Student: The target is thioredoxin-2 from Burkholderiales: MTDFSTQTNPAAPDDRSWVVCLCAEWCGACREYRPLFEQVARAHAQFRFAWVDIEDHAELADEFDVETFPTLLIAGTDGTRFLGPLLPHAETLARLLGALQPAQPSAPEVATLLDALGREPAGFSVA

The starting nanobody is: QVQLVETGGGLVQPGGSLRLSCTASGFTVSKIAMNWVRQAPGKGLEWLSGIYPGEGYTYYADSVKGRFTISRDNAKNTLYLQMNSLQPDDTAVYFCARIKFGSSGFTPAYWGQGTQVTVSS

A model of the two together, with the target as the first chain:
């Protein structure tokens, strides 16, 4: 296995799965959850974490059936492992990340969102 | 056939209380996020409260937090809204609903016919 950590060239493409929280700033539960989400991100470096405010990113978020806040998406190049409601607790997310189901083919809206995250990660990434 | 039937509305004096019920058929209320919304005369829909599938975490709009309580009886497949300290501006038709949140607010995906609540002296 080649260790890319010693290269001076541009970093290898980041292929870690994304953990995405779909939320809204106007929702008090979202404001309270964000620091907990960031706490989990700091403890799970095997993933990339993103916060997507549905009002700031309508063109991406309106394609999803967001029925709760938060709504979580966990997906990567191998597909989607989770999309749906999640209790806004750090321990709940951490347990989910430790017990992910096999990936399923991603819906078109998921693929579009992941492409946007990959092109401009500083605009979405947390921790 | 999916149906939602709201009951329990009526006339109440300011400061009074009411409990609304929403009985579901054709699906299990504990398996999806359920909500209460209302429409005051001449106004658009206002989201009030939601309850998560499964474990039933609840959350509220600022305008009703502390006064209204959403709950669910899974054995009866029924959603409730306990409304306390009612005021005239709570006068509206109240609906239980499955909704989709979006950049411009929310859209009811499925809802009942509603129950009228009138708060007047």
């Amino acid at each position: 296995m080649t260790d890319f950590s010693t290269q001076t060239n541009p970093a290898a493409p980041d292929d870690r799965s994304w953990v995405v929280c779909l939320c809204a700033e106007w929702c008090g539960a979202c404001r309270e959850y964000r620091p907990l989400f960031e706490q989990v991100a700091r403890a799970h470096a095997q993933f990339r974490f993103a916060w997507v405010d549905i009002e700031d990113h309508a063109e991406l978020a309106d394609e999803f059936d967001v029925e709760t806040f938060p709504t979580l998406l966990i997906a990567g190049t191998d597909g989607t492992r989770f999309l749906g409601p999640l209790l806004p607790h750090a321990e709940t997310l951490a347990r989910l990340l430790g017990a992910l189901q096999p990936a399923q083919p991603s819906a078109p809206e998921v693929a579009t969102l992941l492409d946007a995250l990959g092109r401009e990660p500083a605009g979405f990434s947390v921790a | 056939q999916v149906q939602l039937v709201e009951t329990g509305g009526g006339l109440v004096q300011p400061g009074g209380s009411l409990r609304l019920s929403c009985t579901a058929s054709g699906f299990t209320v504990s398996k999806i996020a359920m909500n209460w919304v209302r429409q005051a005369p001449g106004k658009g829909l206002e989201w009030l409260s939601g309850i998560y599938p499964g474990e039933g975490y609840t959350y509220y709009a600022d305008s009703v937090k502390g006064r209204f309580t959403i709950s669910r009886d899974n054995a009866k497949n029924t959603l409730y809204l306990q409304m306390n300290s009612l005021q005239p501006d709570d006068t509206a038709v109240y609906f239980c609903a499955r909704i989709k949140f979006g950049s411009s607010g929310f859209t009811p995906a499925y809802w009942g016919q509603g129950t009228q609540v009138t708060v007047s002296s």

How does it sit?

Tutor: Every structure and binding effect here is computed, not measured. Numbering runs sequentially along each chain, and residues are the binder's unless marked as the target's.

In CDR2, Y52, P53, E55 and Y57 lie along target residues P85 to P88. In CDR3, F101 nestles against target W26 and F69, R98 and K100 form salt bridges with target E67 and D65 respectively, and S103 hydrogen-bonds to target D62. Each step is compared with the best design so far, the reference.

Student: Neither K31 in CDR1 nor A109 in CDR3 steadily touches the target. How would affinity compare with K31S and A109S?

Tutor: Predicted affinity is much higher, and this becomes the reference. Neither serine makes steady contact, so direct contacts don't explain the gain.

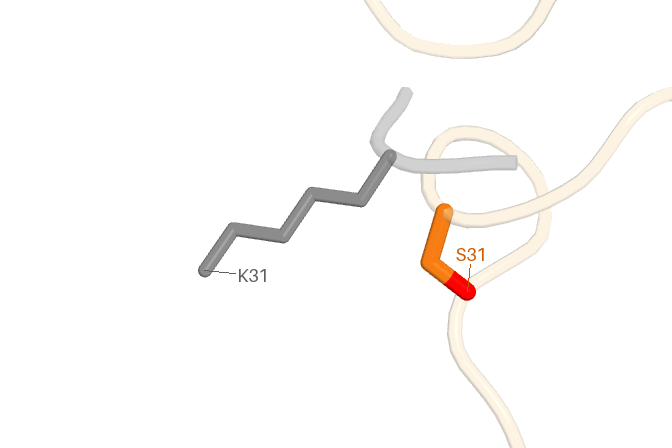
K31S, with no target residue near enough to draw; close-ups show old side chains gray, new ones orange and target residues blue. Each close-up shows one of several predicted models, with close polar atoms joined by dashes; the text goes by what most predictions agree on, which may be fewer bonds.

Student: R98 pairs with target E67, and K100 now just hydrogen-bonds to target D62's backbone. Would R98H with K100F lose grip?

Tutor: Yes, the modelled grip loosens greatly. H98 rests against target E67, and F100 against target D65 and E67, without the old bonds. Y59 also loses contacts with target A29 and F69. This acidic patch probably prefers positive partners.

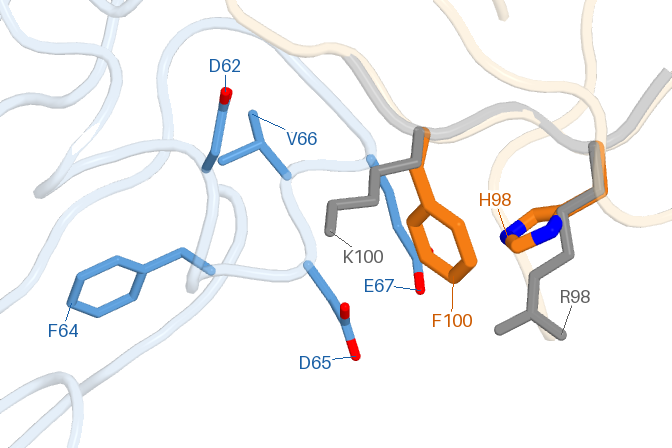
R98H and K100F beside target D62, D65 and E67.

Student: Y52 hydrogen-bonds to the backbone of target F69, P70 and L86, while F101 meets target W26 and F69. Before I order Y52V with F101L, does it hurt?

Tutor: Yes, predicted binding suffers badly, and no reliable pose emerges. Losing a hydroxyl and two aromatic rings could explain it, though the mutations' effects can't be separated.

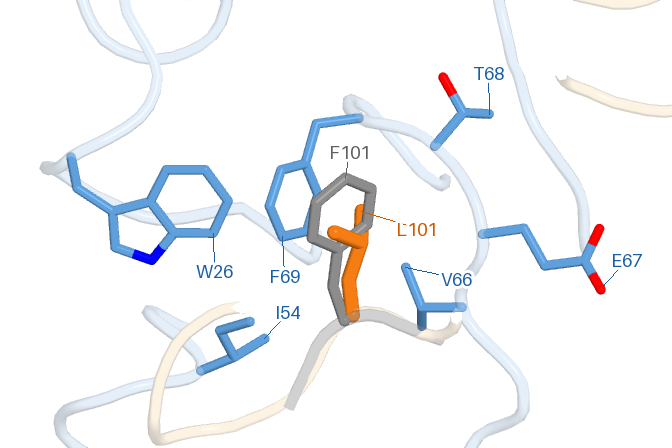
F101L among target W26, V66 and F69.

Student: A33 touches target E67, and E55 touches target L87. Would I regret A33F with E55D?

Tutor: Probably; computed binding gets much worse, with no dependable placement. Phenylalanine may be too bulky there, or aspartate too short.

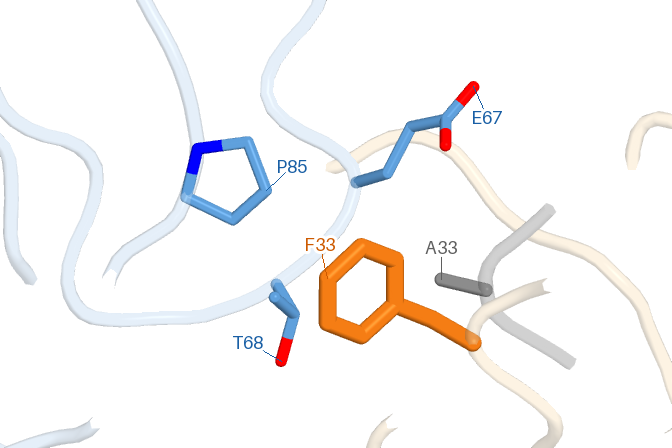
A33F near target E67, T68 and P85.

Student: E55 leans on target L87, and S103 contacts target A58 and D62. Does E55L with S103I help, or is it a liability?

Tutor: It's a major predicted liability, leaving the pose uncertain. One possible cause is that isoleucine lacks serine's hydroxyl for bonding to target D62.

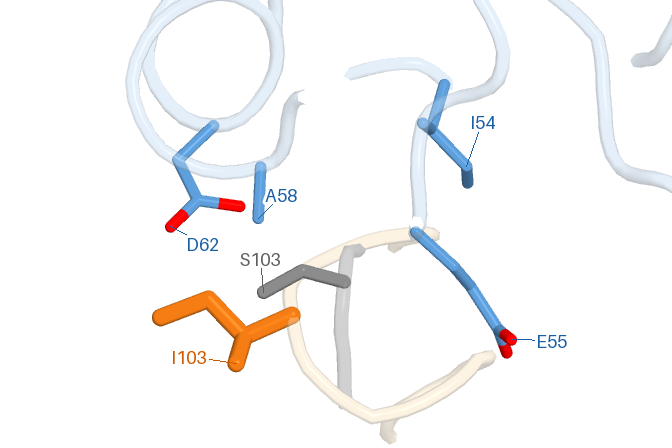
S103I beside target A58 and D62.

Student: How would R98S with S103D change the interaction, given the existing bonds to target E67 and D62?

Tutor: It is expected to weaken sharply, with no clear docking. Removing a positive charge and adding a negative one plausibly suits this acidic surface poorly.

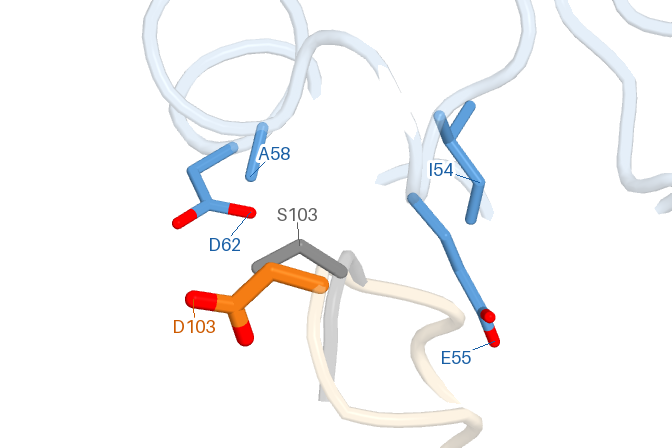
S103D beside target A58 and D62.

Student: A33 meets target E67, while I99 grazes target V66 and E67. Imagine A33I with I99V: how does affinity compare?

Tutor: Predicted affinity is far lower, and the pose is unresolved. Branched isoleucine might crowd the target loop where alanine fits.

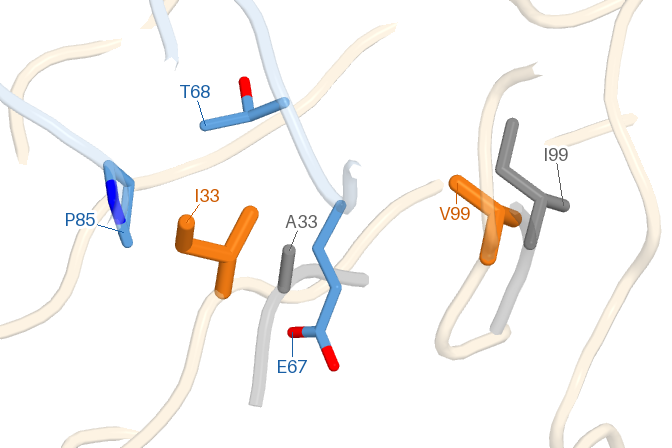
A33I and I99V with target E67, T68 and P85.

Student: S30 has no steady contact, unlike A33 against target E67. Would S30E with A33F lose grip?

Tutor: Yes, the computed grip is much looser, without a trustworthy pose. Suspicion of bulk at position 33 grows, although S30E could contribute.

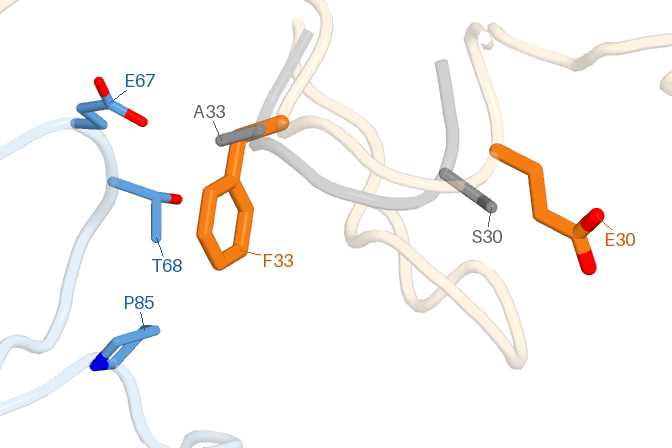
S30E and A33F with target E67, T68 and P85.

Student: Does R98K with S103T, changing the partners of target E67 and D62, hurt binding?

Tutor: Yes, severely in the prediction, which settles on no pose. Charge and hydroxyl both survive, so arginine's exact reach or serine's small size may matter.

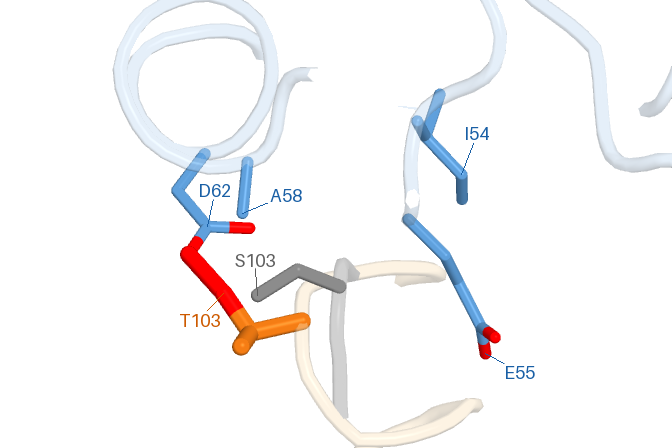
S103T beside target A58 and D62.

Student: K100 bonds to target D62's backbone, and F101 lies against target W26 and F69. Is K100M with F101L something I'd regret?

Tutor: Probably; modelled binding falls steeply, and placement is unreliable. Methionine lacks lysine's hydrogen-bonding amine, and leucine lacks a flat ring; either loss could be responsible.

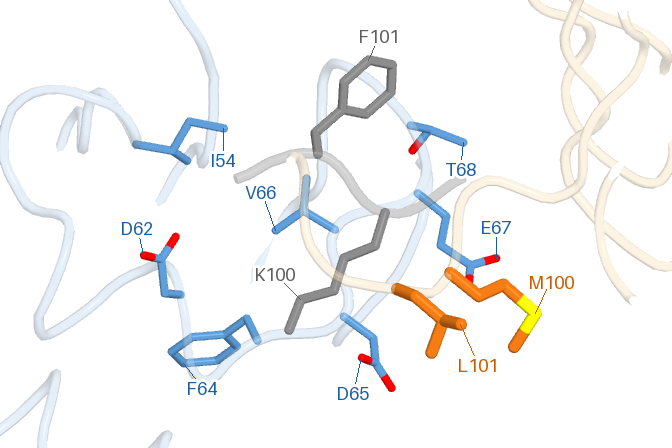
K100M and F101L laid onto the reference's pose, near target D62, V66 and E67.

Student: Y57 covers target L87 and P88, and R98 pairs with target E67. Is Y57M with R98N an improvement or a liability?

Tutor: A large predicted liability, with no convincing pose. Asparagine cannot make the salt bridge, and methionine may cover proline less well than a ring does.

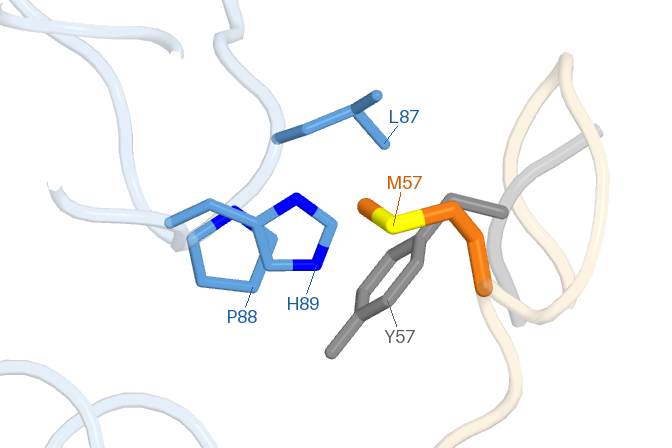
Y57M beside target L87, P88 and H89.

Student: P53 brushes target T68 and P85. What would P53S do alongside R98G, which replaces target E67's partner?

Tutor: The modelled interaction weakens greatly, leaving no firm pose. Every variant replacing R98 has fared badly, which implicates its salt bridge, though each carries a second mutation.

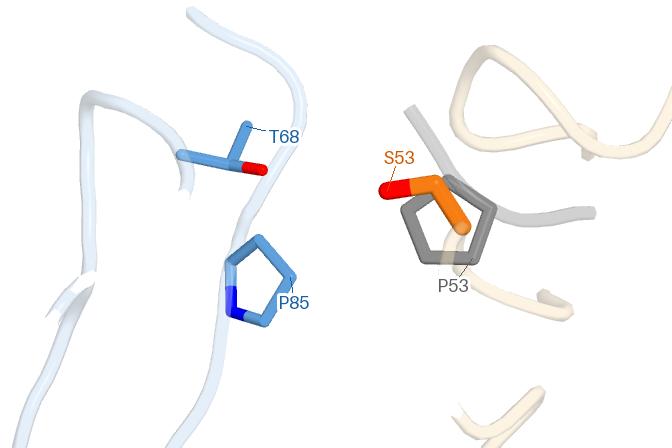
P53S near target T68 and P85.

Student: I99 skims target V66 and E67, and F106 has no steady contact. How would affinity compare with I99V and F106V in CDR3?

Tutor: Predicted affinity is higher, so both join the reference. V99 still skims the same residues and V106 has no steady partner, so contacts don't explain it. I99V's presence here suggests A33I was the trouble in their earlier pairing.

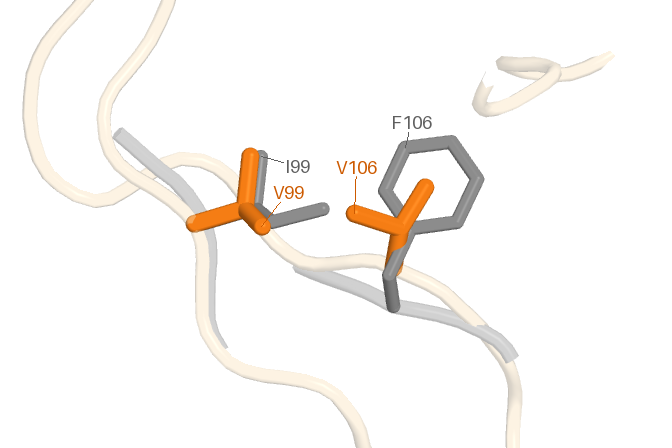
I99V and F106V, with no target residue near enough to draw.

Student: Y52 bonds to the target's backbone, and E55 now only grazes target L87. Would Y52I with E55S lose grip?

Tutor: Yes, the predicted grip loosens greatly. I52 touches target T68 and L87 but makes none of tyrosine's hydrogen bonds, and Y59 loses its bond to target F69. S55 still grazes target L87, so Y52I is the likelier cause.

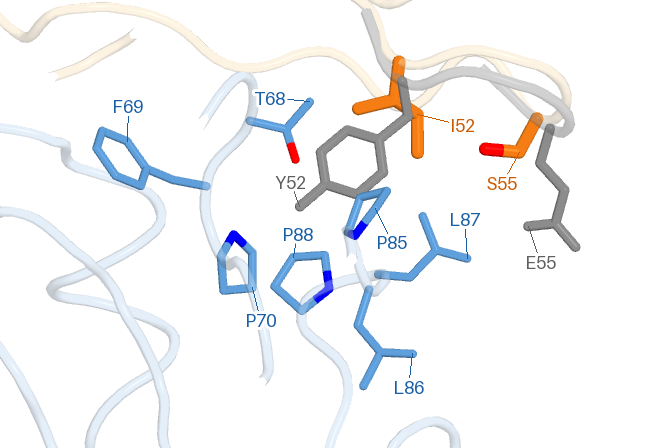
Y52I and E55S near target F69, P70, L86 and L87.

Student: With Y52 making those backbone bonds and V99 brushing target V66 and E67, does Y52M with V99R hurt?

Tutor: Yes, computed binding suffers heavily, and the pose is indeterminate. Methionine cannot replace tyrosine's hydroxyl, and arginine may not fit despite the acids nearby.

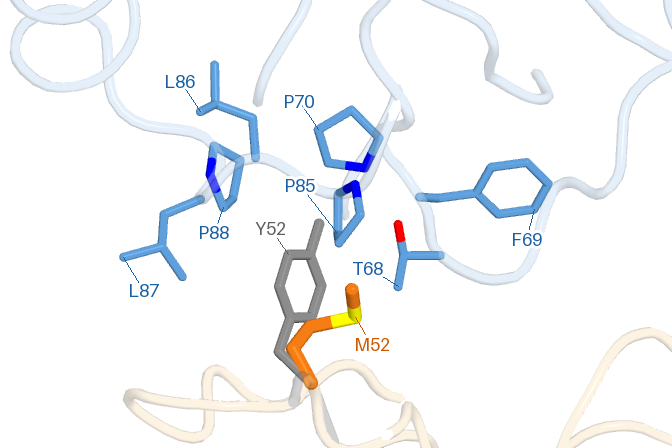
Y52M laid onto the reference's pose, near target F69, P70 and L86.

Student: A33 now lightly touches target E67 and T68, and V106 has no steady contact. Would I regret A33F with V106L?

Tutor: Probably; predicted binding is far worse, with no credible pose. A33F fares badly with each companion mutation, which points to crowding without proving it.

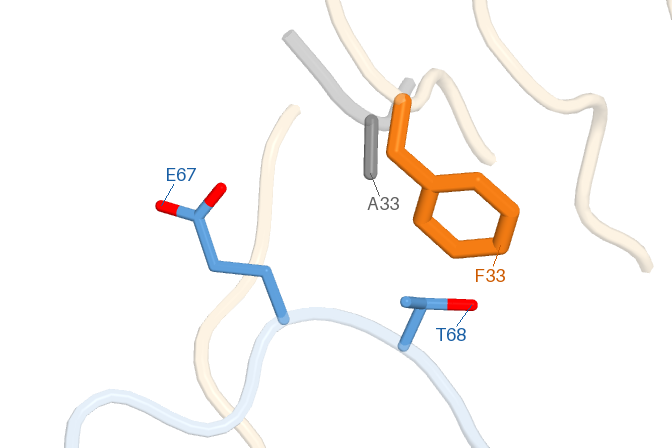
A33F beside target E67 and T68.

Student: Which design is best overall?

Tutor: The one carrying K31S, I99V, F106V and A109S, predicted to bind far better than the start: QVQLVETGGGLVQPGGSLRLSCTASGFTVSSIAMNWVRQAPGKGLEWLSGIYPGEGYTYYADSVKGRFTISRDNAKNTLYLQMNSLQPDDTAVYFCARVKFGSSGVTPSYWGQGTQVTVSS

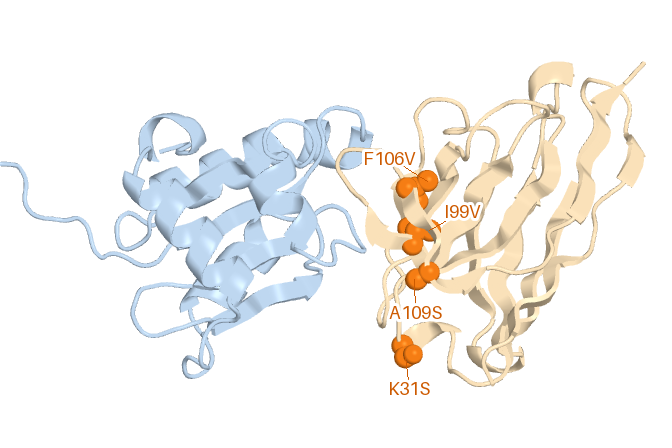
The final complex, with the target pale blue, the binder pale orange and side chains that differ from the start as orange spheres.

Student: What does this target want from a binder?

Tutor: The predictions favor aromatics against its loops: Y52 bonding to the backbone of target F69, P70 and L86, Y57 over target L87 and P88, and F101 against target W26 and F69. Its acidic patch appears to want arginine at 98 for target E67, with lysine at 100 and a small serine at 103 for target D62.

The confidently modelled final interface also uses positions never mutated here. Y59 bonds to target F69's backbone, framework W47 meets target W26, and the binder's D62 and K65 form salt bridges with target R31 and E32.

The predictions argue against bulk at 33, removing those aromatic rings, and even conservative swaps at 98 and 103 together. They favor keeping that core and placing smaller side chains where contact is slight or absent, although paired mutations leave individual contributions uncertain.